The starting design is a nanobody that sits against a phosphotransferase enzyme family protein from Actinomycetes, holding it mainly through CDR3.

Target: MGEQAQPDRRRAGTQEQALPGGQVTSTVRVGDTVRRPVSRGFYGDPGFVRDLLLFLEQAGWAGAPRFLGSDQQGRQVLTFLDGHVAWDWTGGQPEAVSGDASLARAGELTKELHDLTAGTALAGESEVVCHNDLWPGNIVYRDLGQGLRPVAFIDWDLASPGERIHDVARLCWQYAGWWEGSDPAEVNRRSTVICDGYGLADRSGLVETVLWWQERCWRGIDRAAEAGDPAMAGLRASGAVEEIKAAYAWVERHREELH

Starting nanobody: EVQLVESGGGLVQPGGSLRLSCAASGFEVEYVYMYWVRQAPGKGLEWVSEIKPNSDYTKYPDSVKGRFTISRDNAKNTLYLQMNSLRPEDTAVYYCAKGPVFNFDPEYFYRGQGTLVTVSS

Co-folded model of the target and the binder:
């Protein structure tokens, strides 16, 4: 007997939805778990994600949810990771989310994932396993005595073998602000904080990898929407492709100023 | 190609009402966070209402709660702000705004040219 089946459940459950950043996927919370719909063939590989999460649990790494199985609807059942998640864009984020300590810690956490997966069967012929969707809305923050800090990543649907710079560049794009309206000097500074936290020695490919991600993302949205994925069609209808293309154009205009 | 065009501003007496409209193009208002923000003379931008994607859930700061109502008409791709019980301190340029969808930027919004609301006797 885990939960009440009374009308009052709906009021409590409605307030816990991970809606803003998760509108594209129908992810819901059920008690101490989340339920994630399986996307077939449009993006991600659910079998790979299951195997990765099981591996990370066996390694004792606290930076990911645990895979608990599938529900009757075929959704993946994962542990709920308690903490702050920065999905709300409107002025309500704690200052610590944008602070240098959090930027550095996100880089460190990414390094931990990469080092654990380097040389494993999961990484195959690639350097590591990449999360491929690193941004503050997929980071869980907790205050362990020094203010909110990244402690885990969520939304592993896009995880796959890849190169270390892939995740670092994705994180830089989304956390250091590689888009229209940003100050290139501040973008460089914040990107350096992330890269230093990771310990990335060779940064010569960073700009090109950010551009590669931006193009890959908008083409992926277009392709999946054209193939009938309702979540990607909604994301396309929201203007996401235009938003990413504007960020790409900004990066191109500021190439000489970006490192 | 995101465009937002605000209209419906004007001069109104304290206690009066106005309804602002925002015609959107280049995206569908149903699928994004939409906002009204305002800028009073000599002040910074102030958030005054929010409506969630795919939902009727709305949110307001205490300064306008109970007086302002955000709504949208998805078929017309149009956002509205109903302003009642207007006060002189509501005098501002009002902007319709679309939040970011993919890039995480809490301070970056697509917004229009704005429409002036003046509350004065």
């Amino acid at each position: 007997m885990g939960e009440q089946a009374q009308p009052d459940r709906r009021r409590a459950g409605t307030q816990e939805q991970a809606l803003p950043g998760g509108q594209v996927t129908s992810t819901v919370r059920v008690g101490d778990t989340v339920r994630r719909p399986v996307s077939r063939g449009f993006y991600g590989d659910p079998g790979f994600v299951r195997d990765l999460l099981l591996f990370l649990e066996q390694a004792g790494w606290a930076g990911a949810p645990r895979f608990l199985g599938s529900d009757q609807q075929g959704r993946q059942v994962l542990t709920f990771l308690d903490g702050h998640v920065a999905w709300d864009w409107t002025g309500g984020q704690p200052e610590a989310v944008s602070g240098d300590a959090s930027l550095a810690r996100a880089g460190e956490l990414t390094k931990e994932l990469h080092d654990l997966t380097a040389g494993t069967a999961l990484a195959g012929e690639s350097e590591v396993v990449c999360h491929n969707d690193l941004w503050p809305g997929n980071i869980v923050y907790r205050d362990l005595g020094q203010g909110l800090r990244p402690v885990a990543f969520i939304d592993w649907d896009l995880a796959s073998p890849g190169e270390r710079i892939h995740d670092v560049a994705r994180l830089c794009w989304q956390y250091a602000g590689w888009w229209e309206g940003s100050d290139p000097a501040e973008v460089n500074r914040r990107s350096t904080v992330i890269c230093d936290g990771y310990g990335l020695a060779d940064r010569s490919g960073l700009v090109e990898t950010v551009l590669w991600w931006q193009e890959r993302c908008w083409r992926g949205i277009d392709r999946a929407a054209e193939a009938g994925d309702p979540a990607m069609a909604g994301l396309r209808a929201s203007g996401a492709v235009e938003e990413i293309k504007a960020a790409y154009a900004w990066v191109e205009r500021h190439r000489e100023e970006l490192h | 190609e995101v465009q937002l065009v605000e209209s419906g501003g004007g001069l109104v007496q304290p206690g009066g009402s106005l309804r602002l409209s925002c015609a959107a193009s280049g995206f569908e208002v149903e699928y994004v966070y939409m906002y009204w923000v305002r800028q009073a003379p000599g002040k910074g931008l102030e958030w005054v209402s929010e409506i969630k994607p795919n939902s009727d859930y709305t949110k307001y700061p205490d300064s306008v709660k109970g007086r302002f109502t955000i709504s949208r008409d998805n078929a017309k791709n149009t956002l509205y702000l109903q302003m009642n019980s207007l006060r002189p301190e509501d005098t501002a340029v009002y902007y319709c705004a679309k939040g970011p969808v993919f890039n995480f930027d809490p301070e970056y919004f697509y917004r229009g040219q704005g429409t002036l609301v003046t509350v004065s006797s």

In CDR3, F102 lies among hydrophobic target residues including W173 and I244, while F104 meets target A86, W89, W135 and P136. CDR1 rests against the target helix bearing A237 and S238. Numbering is sequential along each chain, with no antibody scheme. All structures and binding effects here are computed, not measured, and may be mistaken.

## Mutant 1

Could V29I/N103T/D105M give the binder a tighter hold on the target?

Yes, a tighter hold is predicted, and this becomes the current lead. In CDR3, T103 gives up asparagine's hydrogen bond to target W173 and bonds to the side chain of target E243. M105 loses aspartate's hydrogen bond to target W179 but still lies against it. Shedding a charge beside that ring may help, though no substitution is tested alone. I29 in CDR1, like the valine, makes no lasting contact.

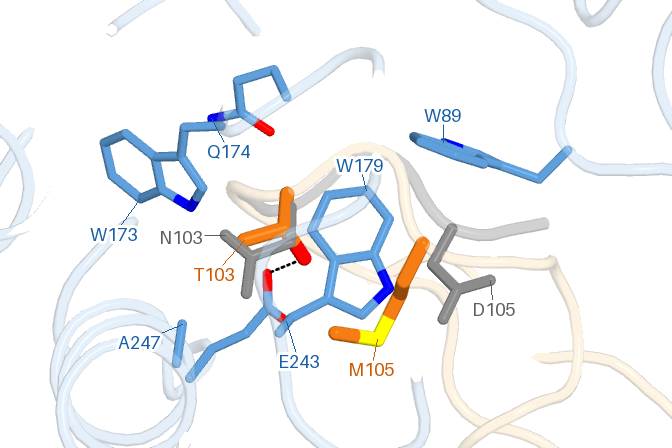
N103T/D105M near target W173, W179 and E243, with old side chains gray, new ones orange and target residues blue. Here and below, any dashes link polar atoms that lie close in one sampled model; the text counts only contacts that most of the models share.

## Mutant 2

Is E28Y/F104T/Y108L a help, a hindrance, or neither for binding?

A large predicted hindrance, so the lead stays. In the lead, CDR1's E28 pairs backbones with target A237, CDR3's F104 nestles against target W89, W135 and P136, and Y108 has no stable contact. The mutant cannot be placed reliably, so its contacts are unknown. Small, polar threonine plausibly fails to fill the ring's space.

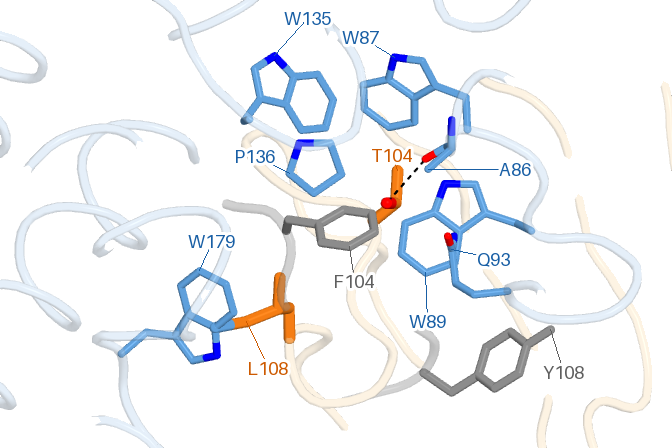
F104T/Y108L with target W89, W135, P136 and W179.

## Mutant 3

Which binds more tightly, V32A/F102L or the current lead?

The mutant is predicted to, and both substitutions carry forward. In CDR3, L102 keeps phenylalanine's contact with target W173 but exchanges target C217, I221 and I244 for W179 and E243. In CDR1, A32 only grazes target S238, where valine rested. The binder shifts, bringing its F27 against target S238 and its V101 against target L235. Smaller side chains may allow this reseating.

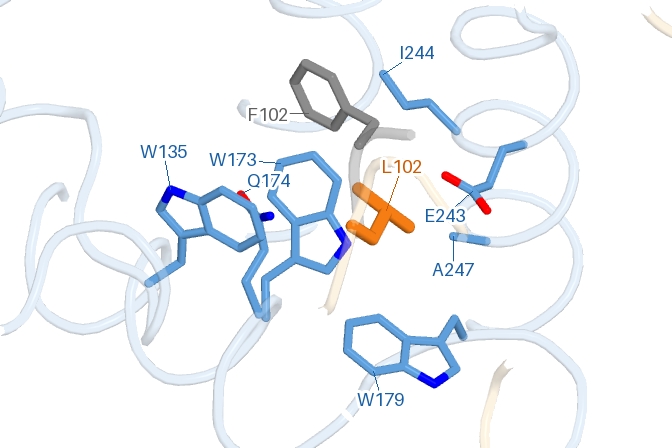
F102L among target W173, W179, E243 and I244.

## Mutant 4

Could K52Q/G99K tighten the hold?

Yes, the modelled hold is tighter, making this the current lead. In CDR2, K52 lay against target P20, whereas Q52 just brushes target Q23. In CDR3, K99 skims target W87 where glycine made no steady contact, and binder Y33 now settles against that tryptophan. Such light contacts from the new residues do not clearly explain the gain.

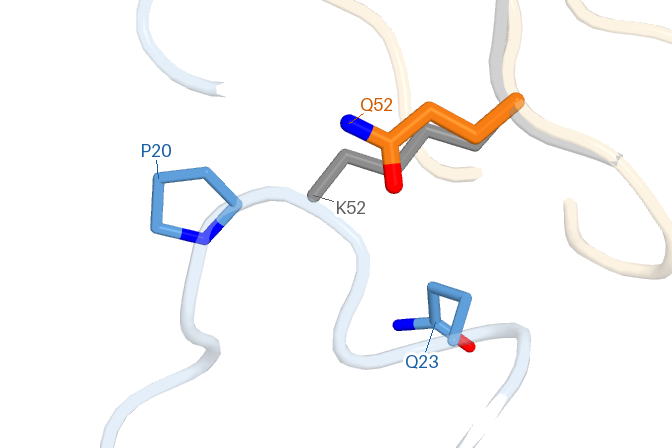
K52Q beside target P20 and Q23.

## Mutant 5

What is the verdict on A32D/Y35L/L102V: help, hindrance, or neither?

A large hindrance in the prediction, and the lead stands. In CDR1, D32 presses closer to target S238 than alanine did, while L35 loses tyrosine's contact with target W89. V102 leaves target W173 and W179 for A240 and I244. The pose moves, and binder Y108 loses target W179 and S182. Uncovering several tryptophans is a plausible cost.

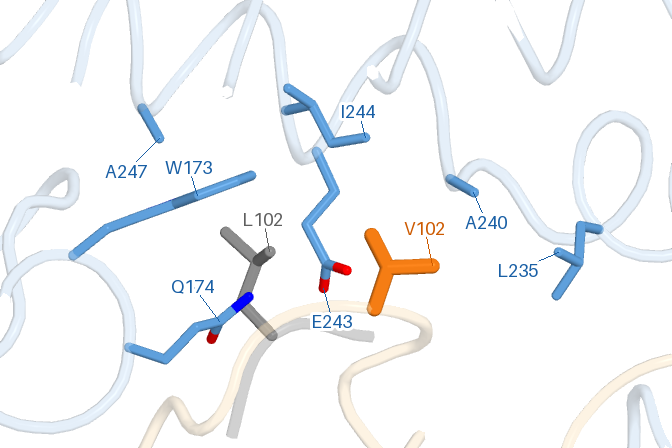
L102V with target W173, A240, E243 and I244.

## Mutant 6

Compare F27Y/Y35N/F104Y with the current lead: which binds more tightly?

The lead does, as modelled, and is kept. Y27 preserves CDR1's contact with target S238, but N35 loses target W89. Y104 retains target A86 and W135, trading W87 and G137 for W89, P136 and W179. As the binder shifts, its L102 leaves target W173. Either the missing ring at 35 or the added hydroxyl at 104 could disturb the fit.

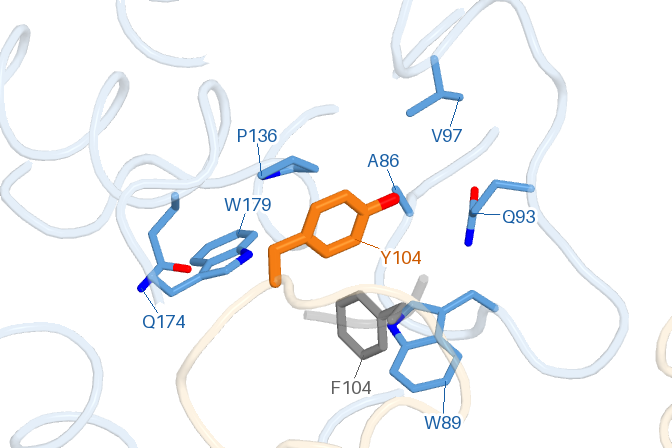
F104Y near target A86, W89, P136 and W179, with the old binder laid onto the new pose.

## Mutant 7

Could E28T/L102I give a firmer grip?

No, the predicted grip is looser, and neither substitution is kept. T28 preserves the hydrogen bond to target A237, as suits a bond between backbones. I102 still meets target W179 but loses W173 and the backbone bond to target Q174. Isoleucine branches closer to the backbone than leucine, which may fit this site less well.

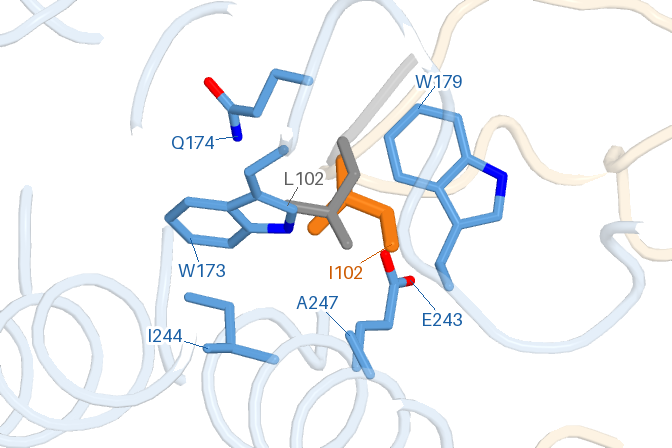
L102I among target W173, Q174, W179 and E243.

## Mutant 8

Does P100N/T103V help binding, hinder it, or do neither?

It is predicted to hinder, leaving the lead in place. N100 brushes target E243 as proline did, and V103 lies on target W179 as threonine did. Binder Y108, however, loses its hydrogen bond to target S182. The local contacts explain little, though proline's rigidity or threonine's hydroxyl may help shape CDR3.

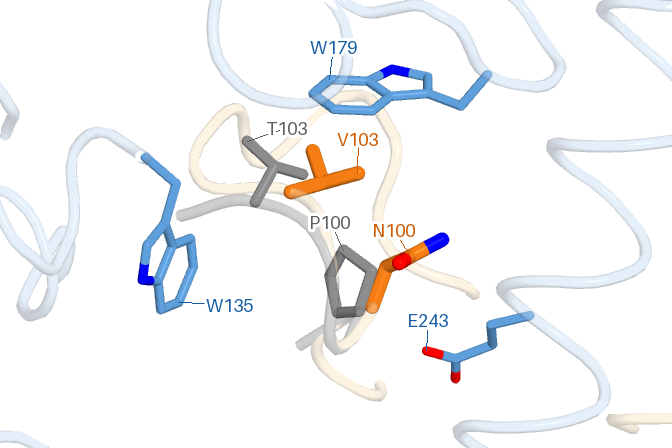
P100N/T103V near target W135, W179 and E243.

## Mutant 9

Between M105Y and the current lead, which binds more tightly?

Neither; they look equivalent in the prediction, so methionine stays. Tyrosine rests against target S98, which methionine only grazed, and binder E50 gains contact with target T90. Extra contact at this edge of CDR3 brings no apparent benefit.

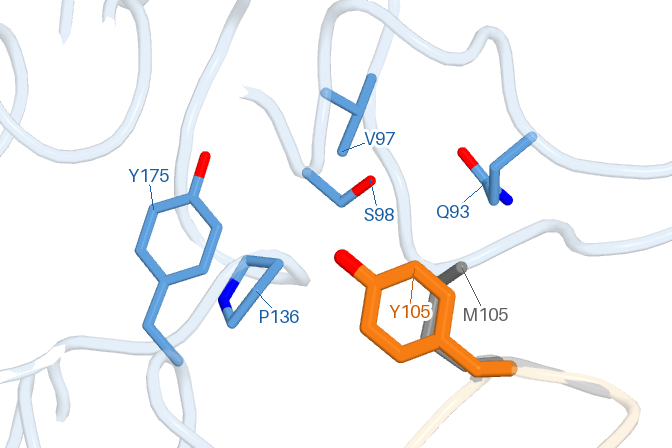
M105Y beside target V97, S98 and Y175.

## Mutant 10

Could P100Y/L102H strengthen the hold?

No, the computed hold is far looser, and the lead remains. Y100 makes fuller contact with target E243 than proline did. H102, though, merely skims target W135 and Q174, without leucine's tryptophan contacts or backbone hydrogen bonds. A polar ring may suit this site poorly, and losing proline could also loosen CDR3.

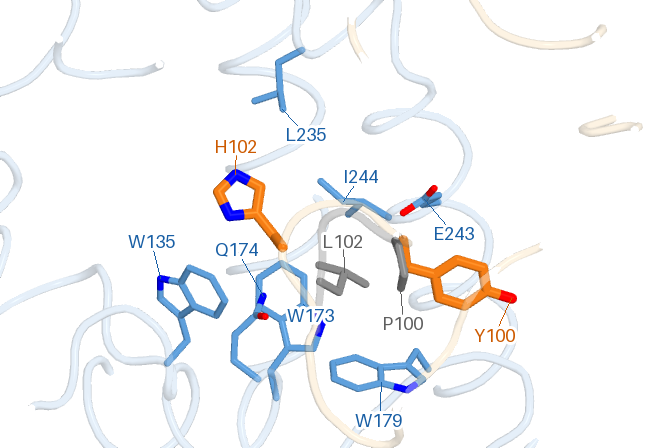
P100Y/L102H with target W135, W173, Q174 and E243.

## Mutant 11

Would L102S/Y108L be a help, a hindrance, or neither?

A predicted hindrance, so it is set aside. S102 adds hydrogen bonds to target E243 and the A240 backbone but loses target W173 and W179. L108 meets target W89, giving up tyrosine's contact with target W179 and bond to S182. The new polar bonds apparently cannot make up for these losses.

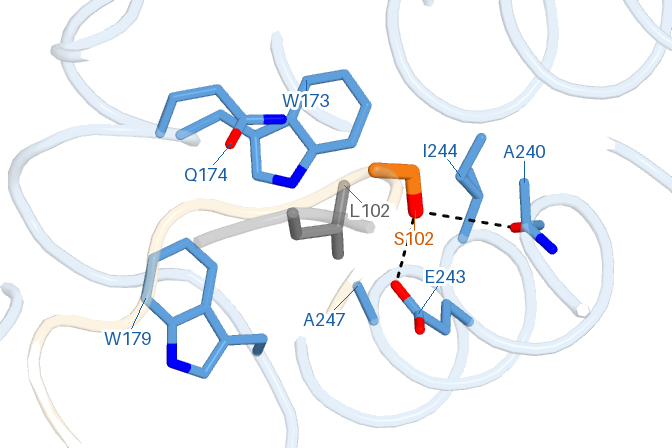
L102S among target W173, W179, A240 and E243.

## Mutant 12

Set L102V/Y108H beside the current lead: which holds more tightly?

The lead is expected to, and it stays. V102 meets target E243 and I244, losing W173 and W179. H108 touches target G181 in place of W179 and S182. Both CDR3 positions thus withdraw from target W179, which may account for the decline.

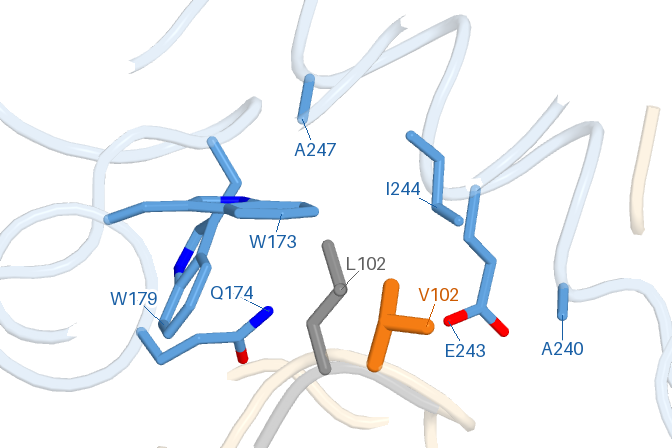
L102V near target W173, W179, E243 and I244.

## Mutant 13

Could L102I/T103I give the binder a tighter hold?

No, a looser one is predicted, and the lead is unchanged. Here I102 keeps target W173 but exchanges W179 and side-on contact with E243 for A240 and I244. I103 retains threonine's contact with target W179 and adds E243. In both mutants carrying it, I102 misses one of leucine's tryptophan partners, suggesting that shape matters as well as hydrophobicity.

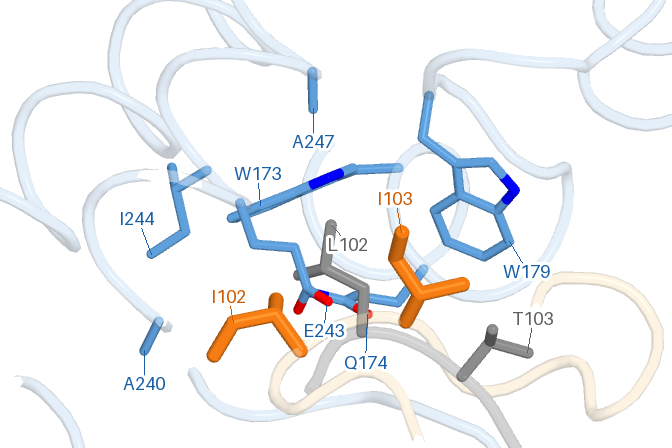
L102I/T103I with target W173, W179, E243 and I244.

## Mutant 14

What is the verdict on S55K: help, hindrance, or neither?

A predicted help, and it joins the lead. In CDR2, serine brushed target Q23, while lysine has no lasting contact. Elsewhere, binder W47 gains target G91, and binder K59 and the F104 backbone form hydrogen bonds with target W89. This lone substitution earns the credit, but its own contacts do not explain why, so the effect is probably indirect.

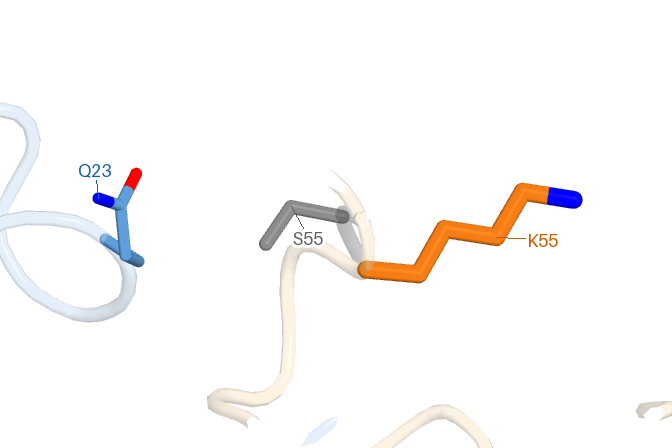
S55K beside target Q23.

## Mutant 15

Which binds more tightly, Y35L/L102M/F104M or the current lead?

The lead, by a wide predicted margin, so it is retained. L35 loses target W89. M102 lies against target I244 without leucine's tryptophan contacts or backbone bonds. M104 only grazes target W135, where phenylalanine was surrounded by target loops. Flexible methionines seem poor stand-ins for a branched side chain and a flat ring, though the effects cannot be separated.

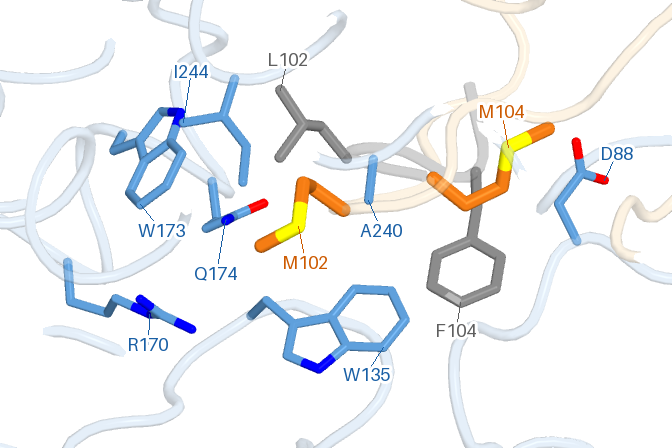
L102M/F104M near target W135, W173 and I244.

## Mutant 16

Could K99W/M105Y improve the grip?

No, the modelled grip is far looser, and the lead stands. Neither CDR3 position has a steady contact in the lead. Now W99 meets target W87 and W89, and Y105 meets target S98, but binder W47, K59 and V101 lose contacts with target G91, W89 and L235, respectively. Since M105Y alone was neutral in an earlier lead, K99W is the likelier cause, perhaps through crowding.

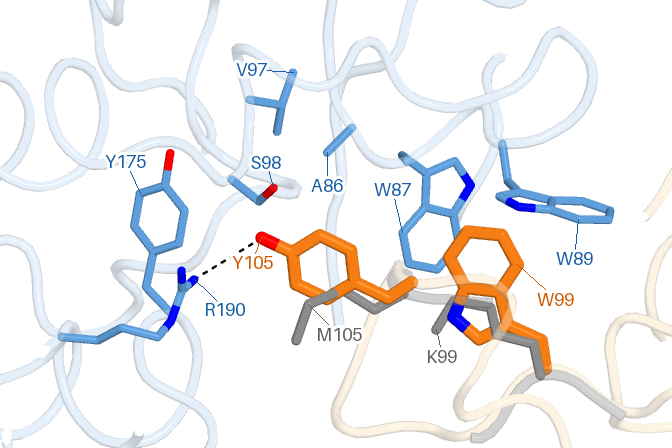
K99W/M105Y with target W87, W89 and S98.

## Mutant 17

Is Y35F/T103S/F109N a help, a hindrance, or neither?

A large predicted hindrance, and none of it is kept. F35 in CDR1 and N109 in CDR3 still meet target W89, and S103 still meets target W179, so their contacts do not explain the drop. Binder K59 loses its bond to target W89, and binder F104 loses target W87 and G137. The smaller side chains may support the neighbouring loops less well.

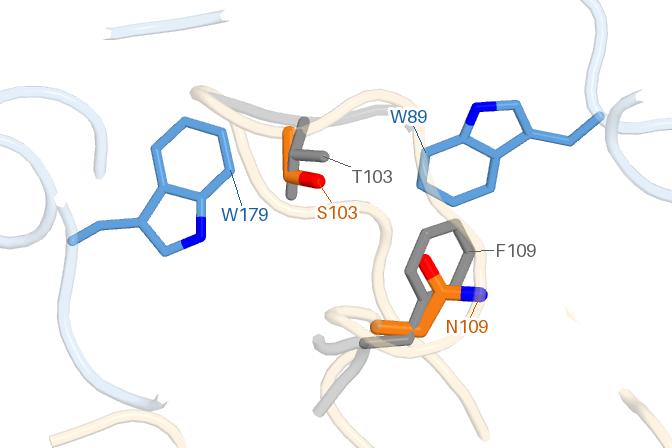
T103S/F109N beside target W89 and W179.

## What this target wants

The best design is mutant 14, which carries V29I/V32A/K52Q/S55K/G99K/F102L/N103T/D105M. It is predicted to bind far better than the start, with a confidently modelled interface.

Final nanobody: EVQLVESGGGLVQPGGSLRLSCAASGFEIEYAYMYWVRQAPGKGLEWVSEIQPNKDYTKYPDSVKGRFTISRDNAKNTLYLQMNSLRPEDTAVYYCAKKPVLTFMPEYFYRGQGTLVTVSS

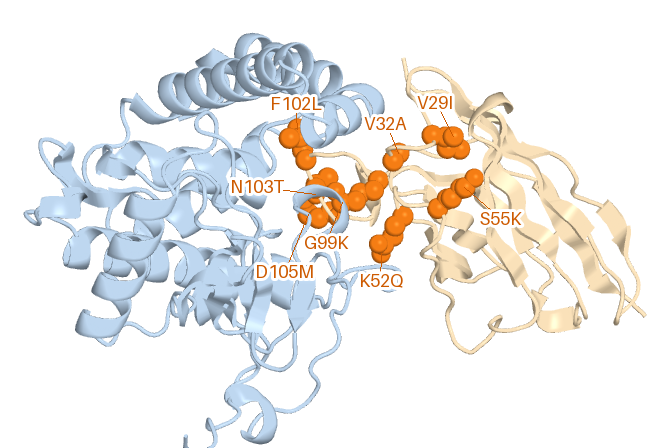
The final complex, with the target pale blue, the binder pale orange and side chains that differ from the start as orange spheres.

The predictions favor a closely fitted, largely hydrophobic CDR3 against the target's tryptophans. At binder position 102 they favor leucine, which spans target W173 and W179 while its backbone bonds to target Q174 and E243. At 104 they favor phenylalanine, set among target A86, W87, W135 and P136. Binder V101 covers target L235 and A240, and binder T103 and Y108 cover target W179, with the tyrosine also bonding to target S182.

Around this core, the favored design keeps aromatic Y35, W47 and F109 against target W89, whose backbone bonds to binder K59. Binder F27, E28, Y31 and K98 hold the target helix at A237 and S238. Lysine is favored at binder position 55 despite making no steady contact.

The predictions discourage tryptophan at 99, replacing P100, Y35, F104 or Y108, and exchanging L102 for polar, more flexible or differently branched side chains. These cautions are inferences from substitutions made in combination. Added contact alone does not ensure a predicted gain, especially when existing contacts are lost to make room.